Side-chain substitutions in an antibody Fv against a DUF424 domain-containing protein

The site on this DUF424 domain-containing protein posed a mixed chemical problem. Its strands and a helical segment presented aliphatic and aromatic side chains, interspersed with amides, an arginine and backbone groups available for hydrogen bonding. A binder had to cover the greasy surface without leaving buried polar groups unpaired. All structures and outcomes here were computed with a structural model and remain plausible but untested predictions.

Target sequence: MEEMRDTMYLKVHRIRGEVMVAVCDSELLGKTFDEGALSLTVEEAFFGEEVATVREVAEALAGASIANMVGEKAVACGIETKCIDGRNILKIDGVPTAQMVRM

Starting Fv, heavy and light chains: VH: QVQLQESGAGLVKPSETLSLTCGVAGGSIILGYSSWIRQPPGKGLEWIGEISAFGLITYNPSLKSRVTISVDTSKSQFSLKLSSVTAADTAVYYCARTSEERLSKRYFQYWGQGTLVTVSS VL: DIQMTQSPSILSASVGDRVTITCRASQSISNNLAWYQQKPGKAPTLVIYDASSLQSGVPSRFSGTESGTEFTLTISSLQPDDFATYYCQQYYSHPLTFGQGTKLEIK

Backbone model:
């Protein structure tokens, strides 16, 4: 019933008037992915441990100056809200990641 | 406003690990990108790698096998480890950060003063 | 990897001269080029970003231009404080790379 609510973590950082949204698929938190010269660690301090619904993620992304999305579900939210498009997705060890900057 | 300061041992024995930390004051480590750059005495600049606050690291492929870069956002610090050092790793090591206003642009607006690390037995 | 080639390696000039330092990229990098000034024993400092934009606090005698893959740093009237080594750096793609440097010596 509530699986959608437990699928992503969301943290909003407010820095000098900018709104930075960090979103990751919940199963990725704390993991490291390596591919070639790239490494990605999904750090708890940045992505947080607070679960969010798809709707909450979409609302946060709509208000963001900066967005960092890691994982299939998080990136899909970015595409659906037109925060990013498919050309802006980087894959590291099969894990999609994307960043949006409006600043 | 933004101030960077390198710290760590200035003398490292061959085959051991060089370890440095950069403290970031007056700015936000969450905005932009943090890099390590080195300069052997009398020579040019070499980019070692970068790290973002969200944990994305890109290494110079020439050093990838020996380099680890990390960030601690709660301490406003980022770090460098370079393993298996030789005399060729003797250099001034700089930490540097990109603009906090132009987040996608990887030019370095802020530099630490640099610290010489000598690899000698 | 994108190679950045600077010329000349050493440039001798007198106070008041107009000097030009060139940096050539091995491929197109758009305007993703910065220039740095470095004095002996000091960290580099940013002079120009986005090929032609002057960093805050840098004297207006410094300017940058681009044509294709060739980038130029110009000092319109050389001052004693401008004696330094200058580096270009591309930020179009990883790895980030620097030119080998140009040492500007006062004649």
């Amino acid at each position: 019933m509530e699986e959608m609510r437990d699928t992503m973590y969301l943290k909003v950082h407010r820095i000098r008037g900018e709104v930075m949204v960090a979103v990751c698929d919940s199963e990725l938190l704390g993991k490291t992915f390596d591919e070639g010269a790239l490494s990605l660690t999904v750090e708890e301090a940045f992505f947080g441990e607070e679960v969010a619904t798809v709707r909450e993620v979409a609302e946060a992304l709509a208000g963001a100056s900066i967005a960092n999305m890691v994982g299939e579900k998080a990136v899909a939210c970015g595409i659906e809200t037109k925060c990013i498009d498919g050309r802006n997705i980087l894959k590291i060890d099969g894990v999609p990641t994307a960043q949006m900057v409006r600043m | 406003q933004v101030q960077l300061q390198e710290s760590g041992a200035g003398l490292v024995k061959p085959s051991e690990t060089l370890s440095l930390t950069c403290g970031v004051a007056g700015g936000s480590i969450i905005l932009g990108y943090s890099s390590w750059i080195r300069q052997p005495p009398g020579k040019g600049l070499e980019w070692i790698g970068e790290i973002s606050a969200f944990g994305l690291i890109t290494y110079n492929p020439s050093l990838k096998s020996r380099v680890t870069i990390s960030v601690d956002t709660s301490k406003s610090q980022f770090s460098l480890k370079l393993s298996s050092v030789t005399a060729a790793d003797t250099a001034v090591y700089y930490c540097a950060r990109t603009s906090e206003e132009r987040l996608s642009k990887r030019y370095f607006q802020y530099w630490g003063q640099g610290t010489l690390v000598t690899v000698s037995s | 990897d994108i190679q950045m080639t600077q010329s000349p390696s050493i440039l001798s000039a007198s106070v008041g001269d107009r000097v030009t330092i060139t940096c050539r990229a091995s491929q197109s990098i758009s305007n993703n080029l910065a220039w740095y000034q470095q004095k002996p024993g000091k960290a580099p400092t940013l002079v120009i970003y986005d090929a032609s934009s002057l960093q805050s606090g840098v004297p207006s005698r410094f300017s940058g231009t681009e044509s294709g893959t060739e980038f130029t740093l110009t000092i319109s009237s050389l001052q004693p404080d401008d004696f330094a080594t200058y580096y270009c750096q591309q930020y179009y793609s990883h790895p980030l790379t620097f030119g080998q440097g140009t040492k500007l010596e006062i004649k």

Residues were numbered sequentially along each chain, without an antibody numbering scheme. Each mutant was made from the best design so far, called the template, and compared with it.

The first mutant combined heavy Ile30→Glu and Thr58→Tyr. The isoleucine, in CDR-H1, had touched target His13, Ile15 and Met20, and the threonine, in CDR-H2, had rested on target Leu38. Predicted affinity was higher than the template's, and this mutant became the template. Heavy Glu30 kept only target Ile15, while heavy Tyr58 still met target Leu38. These contacts did not explain the gain.

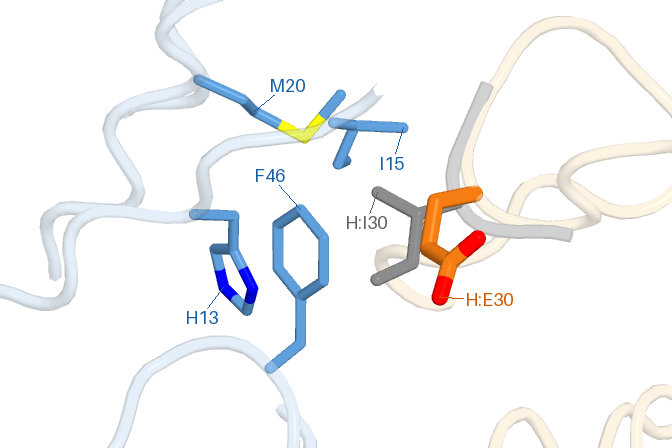
Heavy Ile30→Glu near target His13, Ile15 and Met20, with the old side chain gray, the new one orange and target residues blue. Only one of the repeated predictions is pictured each time, with dashes for its possible hydrogen bonds; the description keeps to bonds found in a majority of the models.

Heavy Gly26→Ala was paired with Leu56→Met. The CDR-H1 glycine had no lasting contact, whereas the CDR-H2 leucine had lain against target Leu40 and Leu90. With these substitutions, the binder was predicted to bind less tightly, and the template stayed. Heavy Met56 kept target Leu40 but exchanged Leu90 for Ile92. An unbranched, flexible chain may have fitted this hydrophobic patch less well, though the alanine could also have contributed.

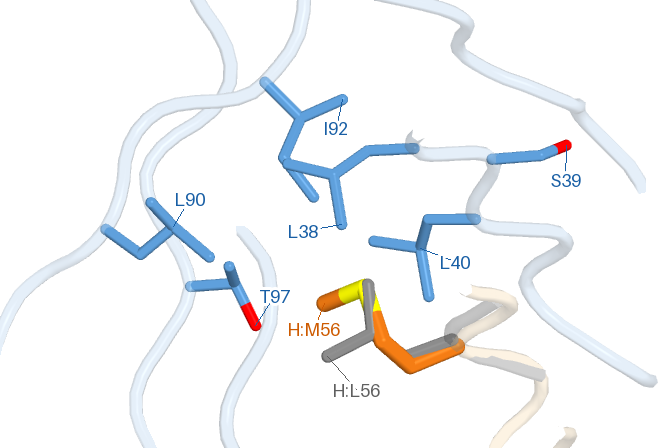
Heavy Leu56→Met among target Leu40, Leu90 and Ile92.

Heavy Glu30→Met, Tyr58→Thr and Leu103→Pro came together. The glutamate had touched target Ile15, the tyrosine target Leu38, and the CDR-H3 leucine target Ile66 and Val101. Put simply, the modelled binder stuck about as well as before, so the template was kept. Heavy Met30 added target His13 and Phe46, heavy Thr58 held target Leu38, and heavy Pro103 met target Val101 and Met103. The effects may have been small or may have cancelled.

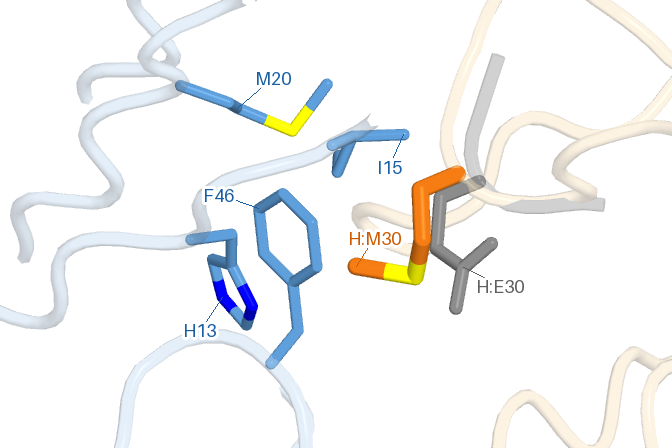
Heavy Glu30→Met beside target His13, Ile15 and Phe46.

Heavy Gly26→Ala and Leu31→Asn both altered CDR-H1, where the glycine had no stable partner and the leucine had leaned on target Ile15. When they were introduced, the predicted complex was far weaker, and neither was kept. No reliable binding geometry emerged. Placing a polar amide against an isoleucine was a plausible cost, but it could not be separated from losing the glycine.

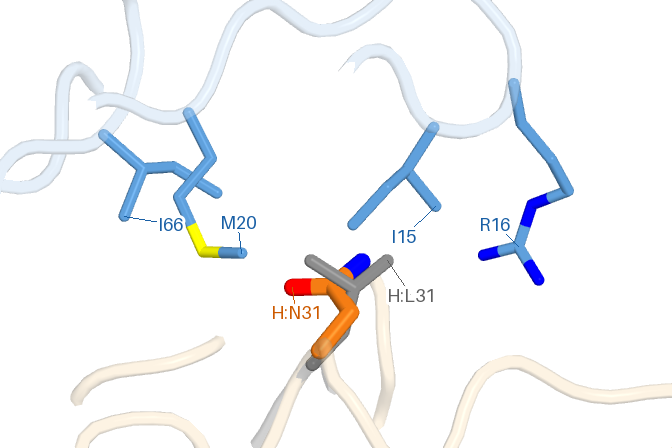
Heavy Leu31→Asn with target Ile15, Met20 and Ile66.

Heavy Glu30→Leu accompanied Ala53→Tyr. The glutamate had contacted target Ile15, and the CDR-H2 alanine had only grazed target Phe46. Next to the template, this mutant was predicted to bind worse and was set aside. Heavy Leu30 stayed on target Ile15, while heavy Tyr53 pressed against target Met20, Phe46 and Asn68 and hydrogen-bonded to Asn68 and Gln99. However, heavy Leu56 lost target Leu90, suggesting that the large ring made its contacts by displacing the loop.

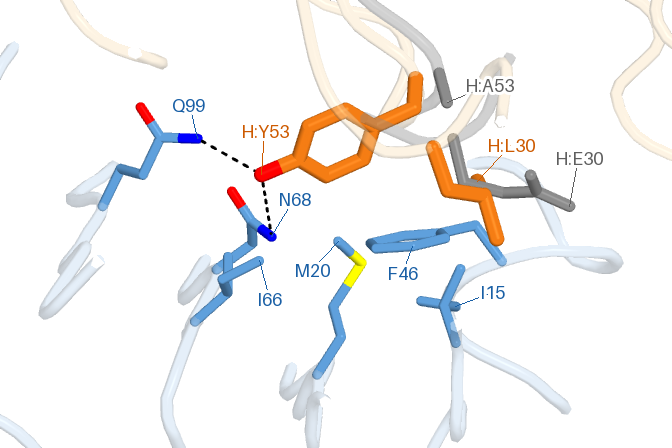
Heavy Ala53→Tyr and Glu30→Leu with target Ile15, Phe46, Asn68 and Gln99.

Heavy Ser28→Gly and Leu31→Val shortened CDR-H1 side chains. The serine had brushed target Ile15 and Arg16, and the leucine had sat against Ile15. The substitutions decreased computed affinity and were dropped. Heavy Gly28 just reached target Arg16, and heavy Val31 moved to target Ile66, which heavy Leu103 no longer touched. Heavy Lys64, in the framework, gained a hydrogen bond to the backbone of target Gly36, but this apparently did not repay the lost packing.

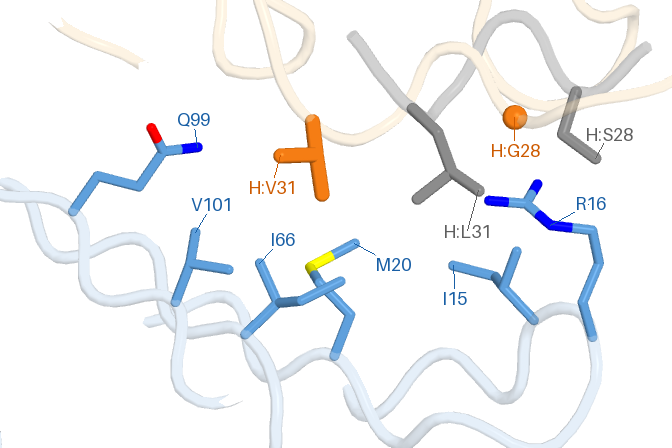
Heavy Leu31→Val and Ser28→Gly near target Ile15, Arg16 and Ile66.

Heavy Ile57→Tyr was combined with Leu103→Lys. The CDR-H2 isoleucine had both packed against target Ser39 and shared a backbone hydrogen bond with it, while the leucine had covered target Ile66 and Val101. Predicted affinity was far lower, leaving the template unchanged. Heavy Tyr57 preserved the contacts with target Ser39, but heavy Lys103 kept only target Val101, and heavy Leu56 lost target Leu90. A charge on a nonpolar patch, a shifted CDR-H2 or both could have been responsible.

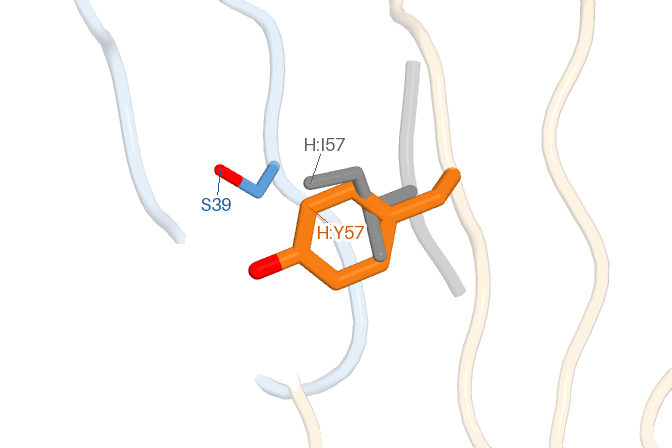
Heavy Ile57→Tyr beside target Ser39.

Heavy Ile57→Tyr was also tried with Glu100→Trp and Leu103→Trp. The isoleucine had paired with target Ser39, the CDR-H3 glutamate had formed a salt bridge with target Arg16, and the leucine had touched target Ile66 and Val101. With these aromatics, the binder was expected to bind far less tightly, and the mutant was discarded. It could not be placed on the target with confidence. Removing the charge partner and adding bulk were both possible causes.

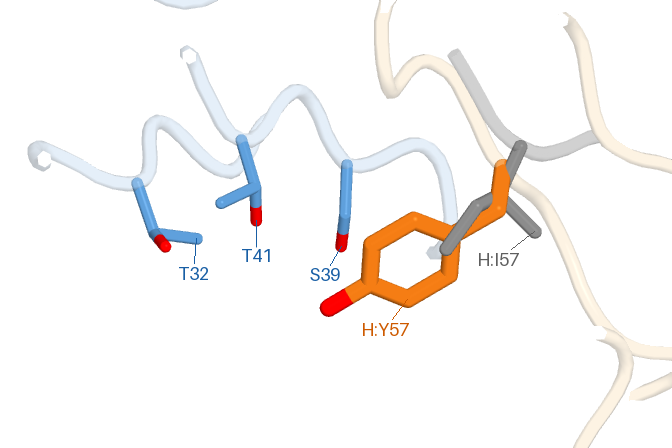
Heavy Ile57→Tyr with target Thr32, Ser39 and Thr41.

Heavy Gly55→Ala and Tyr59→Ser changed CDR-H2 residues that had bonded, backbone to backbone, with target Thr41 and Ala37 respectively. The pair made the modelled binder stick far less tightly and was not retained. Both bonds survived, and heavy Ala55 now pressed on target Thr41 and Glu43, but heavy Leu56 came off target Leu90. Even a methyl group may have crowded the paired backbones, although removing the tyrosine ring could also have unsettled the loop.

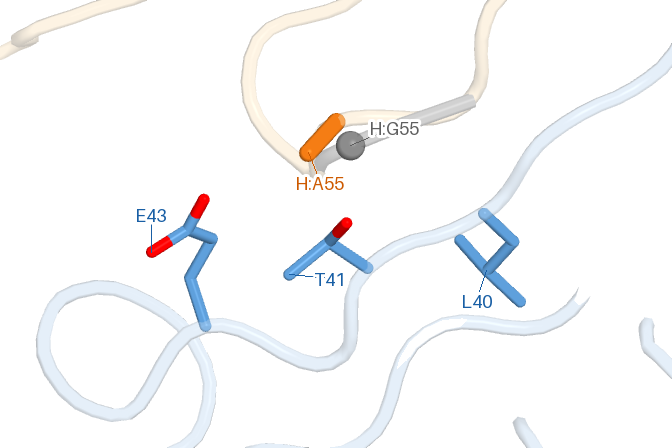
Heavy Gly55→Ala near target Leu40, Thr41 and Glu43.

Heavy Gly27→Glu came with Leu56→Met. This CDR-H1 glycine had made no persistent contact, and the leucine had joined target Leu40 and Leu90. Once they were introduced, the computed complex was far weaker, and the template stood. No dependable pose was available to inspect. The loss exceeded that of the earlier methionine mutant, hinting that the glutamate carried its own cost, perhaps in loop shape.

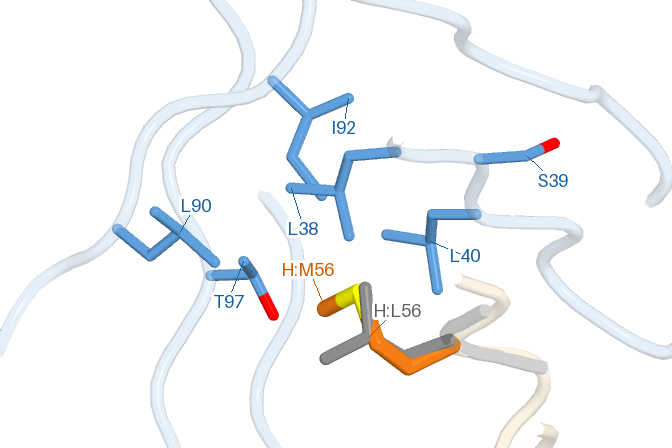
Heavy Leu56→Met with target Leu38, Leu40 and Leu90.

Heavy Leu103→Pro and Ser104→Asp altered neighbors in CDR-H3. The leucine had rested on target Ile66 and Val101, while the serine had no regular partner. This mutant was predicted to bind better than the template and replaced it. Heavy Pro103 lay against target Val101 and Met103, and heavy Asp104 also reached target Val101. Proline may have stiffened the loop while aspartate extended the contact. Since proline had earlier appeared in a neutral mutant, it could not take the credit alone.

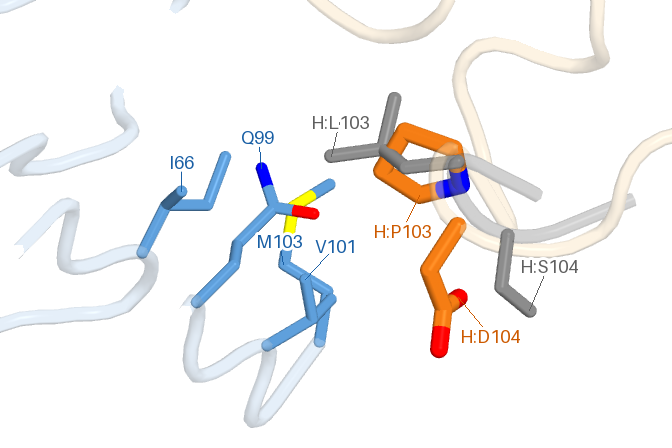
Heavy Leu103→Pro and Ser104→Asp near target Ile66, Val101 and Met103.

Heavy Glu30→Leu and Tyr58→Thr replaced residues that had touched target Ile15 and Leu38 respectively. The substitutions left predicted affinity about the same and were not adopted. Both contacts persisted, and heavy Leu30 added target Phe46. These positions seemed to tolerate quite different side chains, with little reward for extra hydrophobic contact.

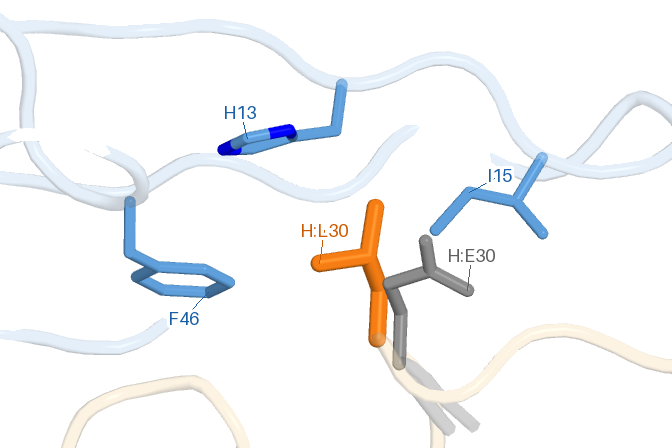
Heavy Glu30→Leu beside target His13, Ile15 and Phe46.

Heavy Gly55→Tyr, Ile57→Asn and Asp104→Ser were made together. The glycine had bonded to target Thr41, the isoleucine had bonded to and lain against target Ser39, and the aspartate had touched target Val101. Modelled affinity was far lower, so the template remained. The backbone bonds held, and heavy Tyr55 met target Thr41, Glu43 and Phe46, but heavy Asn57 and Ser104 lost their predecessors' packing. Although heavy Leu31 gained target Met103, heavy Phe54 and Leu56 left target Phe47 and Leu90 respectively. Bulk in the glycine's place may again have pushed CDR-H2 out of position.

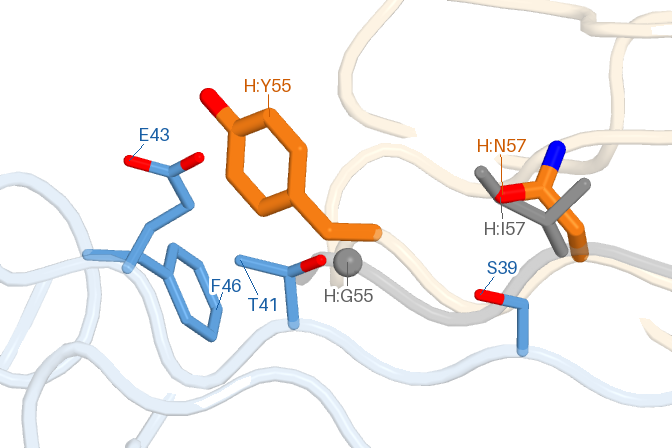
Heavy Gly55→Tyr and Ile57→Asn with target Ser39, Thr41, Glu43 and Phe46.

Another mutant carried heavy Phe54→Leu, Gly55→Tyr and Pro103→Gln. The CDR-H2 phenylalanine had contacted target Phe46, Phe47, Asn68 and Gln99, the glycine target Thr41, and the proline target Val101 and Met103. With these substitutions, the binder was predicted to bind far less tightly, and none was kept. Heavy Leu54 retained only target Phe46 and Asn68. Heavy Tyr55 kept the backbone bond and touched target Glu43, while heavy Gln103 merely skimmed target Ile66 and Val101. Thinner packing in both loops probably added to the cost of replacing glycine.

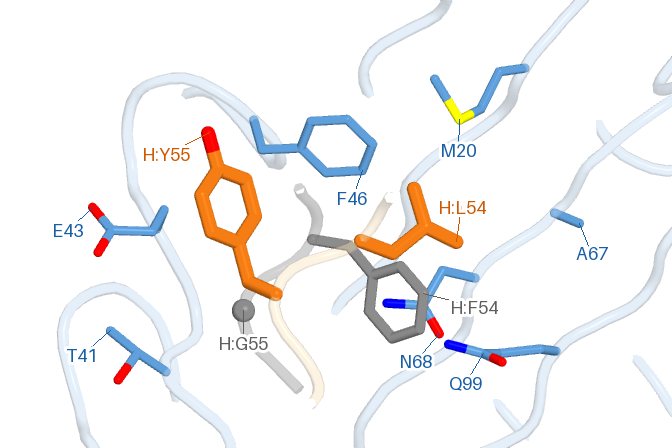
Heavy Phe54→Leu and Gly55→Tyr near target Thr41, Glu43, Phe46 and Asn68.

Heavy Gly26→Ala was joined by Leu56→Ile. In this template the glycine's backbone had hydrogen-bonded to target Arg16, and the leucine had still met target Leu40 and Leu90. The modelled binder stuck far less tightly, and the mutant was dropped. Heavy Ala26 only brushed target Arg16, and heavy Ile56 made glancing contact with target Ser39, Leu40 and Thr97. Branching nearer the backbone probably denied isoleucine the reach of leucine, and the lost hydrogen bond may also have mattered.

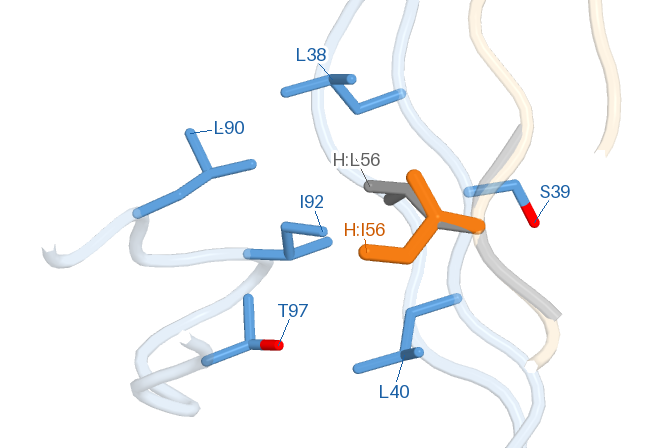
Heavy Leu56→Ile among target Ser39, Leu40, Leu90 and Thr97.

Heavy Phe54→Asn, Tyr58→Thr and Gln109→Ala were combined. The phenylalanine had touched target Phe46, Phe47, Asn68 and Gln99, the tyrosine target Leu38, and the CDR-H3 glutamine no target residue consistently. When they were introduced, the predicted complex was tighter, and this mutant became the template. Heavy Asn54 stayed against target Phe46 and Asn68 and hydrogen-bonded to the latter. Heavy Thr58 kept target Leu38, and heavy Ala109 had no lasting contact. Pairing the amides was a likely source of the gain, though no mutant isolated it.

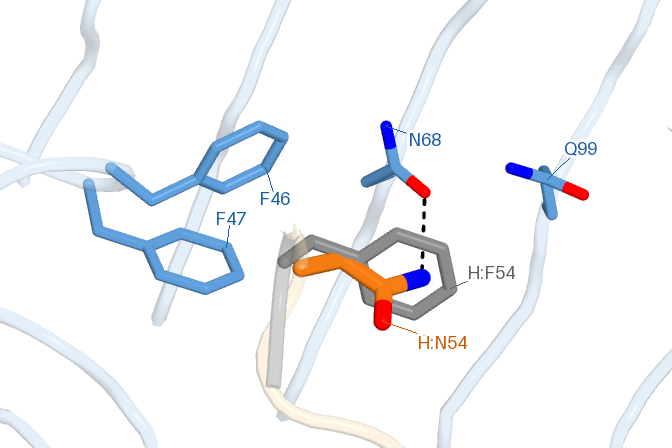
Heavy Phe54→Asn with target Phe46, Phe47, Asn68 and Gln99.

Heavy Leu31→Ile accompanied Asn54→Leu. The leucine had rested on target Ile15, and the asparagine had touched target Phe46 and bonded to Asn68. The substitutions greatly decreased predicted affinity and were not kept. Heavy Ile31 met target Ile15 and Ile66, and heavy Leu54 met target Leu40, Phe46, Phe47 and Asn68. Yet the hydrogen bond was gone, and heavy Asp104 lost target Val101. Broader nonpolar contact apparently did not make up for covering an amide without pairing it.

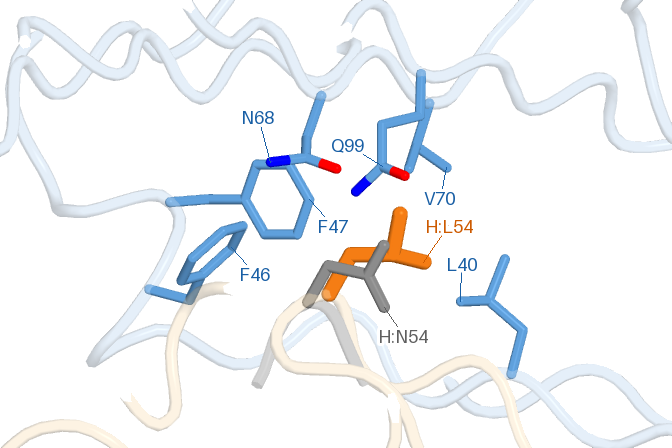
Heavy Asn54→Leu near target Leu40, Phe46, Phe47 and Asn68.

The best design overall carried heavy Ile30→Glu, Phe54→Asn, Leu103→Pro, Ser104→Asp and Gln109→Ala, with the light chain unchanged. It was predicted to bind far better than the starting Fv, and its interface was modelled with confidence.

Final Fv: VH: QVQLQESGAGLVKPSETLSLTCGVAGGSIELGYSSWIRQPPGKGLEWIGEISANGLITYNPSLKSRVTISVDTSKSQFSLKLSSVTAADTAVYYCARTSEERPDKRYFAYWGQGTLVTVSS VL: DIQMTQSPSILSASVGDRVTITCRASQSISNNLAWYQQKPGKAPTLVIYDASSLQSGVPSRFSGTESGTEFTLTISSLQPDDFATYYCQQYYSHPLTFGQGTKLEIK

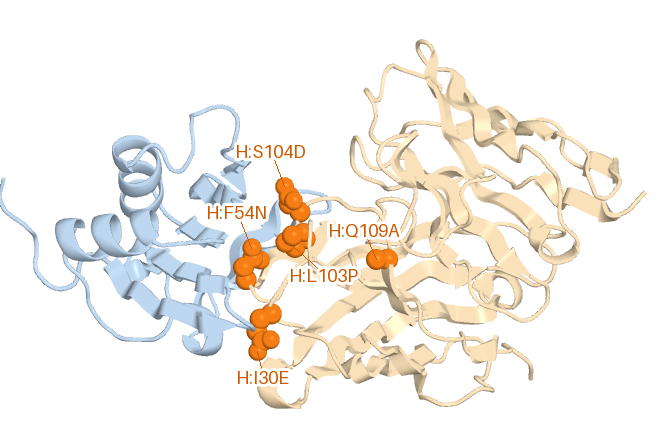
The whole final complex, with the target pale blue, the binder pale orange and side chains that differ from the start as orange spheres.

The predictions favored a binder built around CDR-H2, with the backbones of heavy Gly55, Ile57 and Tyr59 paired to target Thr41, Ser39 and Ala37. Those bonds persisted in several poorly ranked mutants, so the fit around them seemed to matter as well. Along the heavy chain, the preferred residues were a small alanine at 53, an asparagine at 54 to pair with target Asn68, glycine at 55, leucine at 56 to reach target Leu40 and Leu90, and isoleucine at 57. In the other loops, the predictions favored heavy Leu31 on target Ile15, heavy Ser28 and Glu100 as polar partners for target Arg16, and heavy Pro103 with Asp104 over target Val101. Heavy positions 30 and 58 were more permissive. Judging from substitutions that were always made in combination, the changes to avoid were added bulk at heavy 53, 55 or 57, reshaping heavy Leu31 or Leu56, replacing the CDR-H1 glycines, and long polar or very large side chains at heavy 103.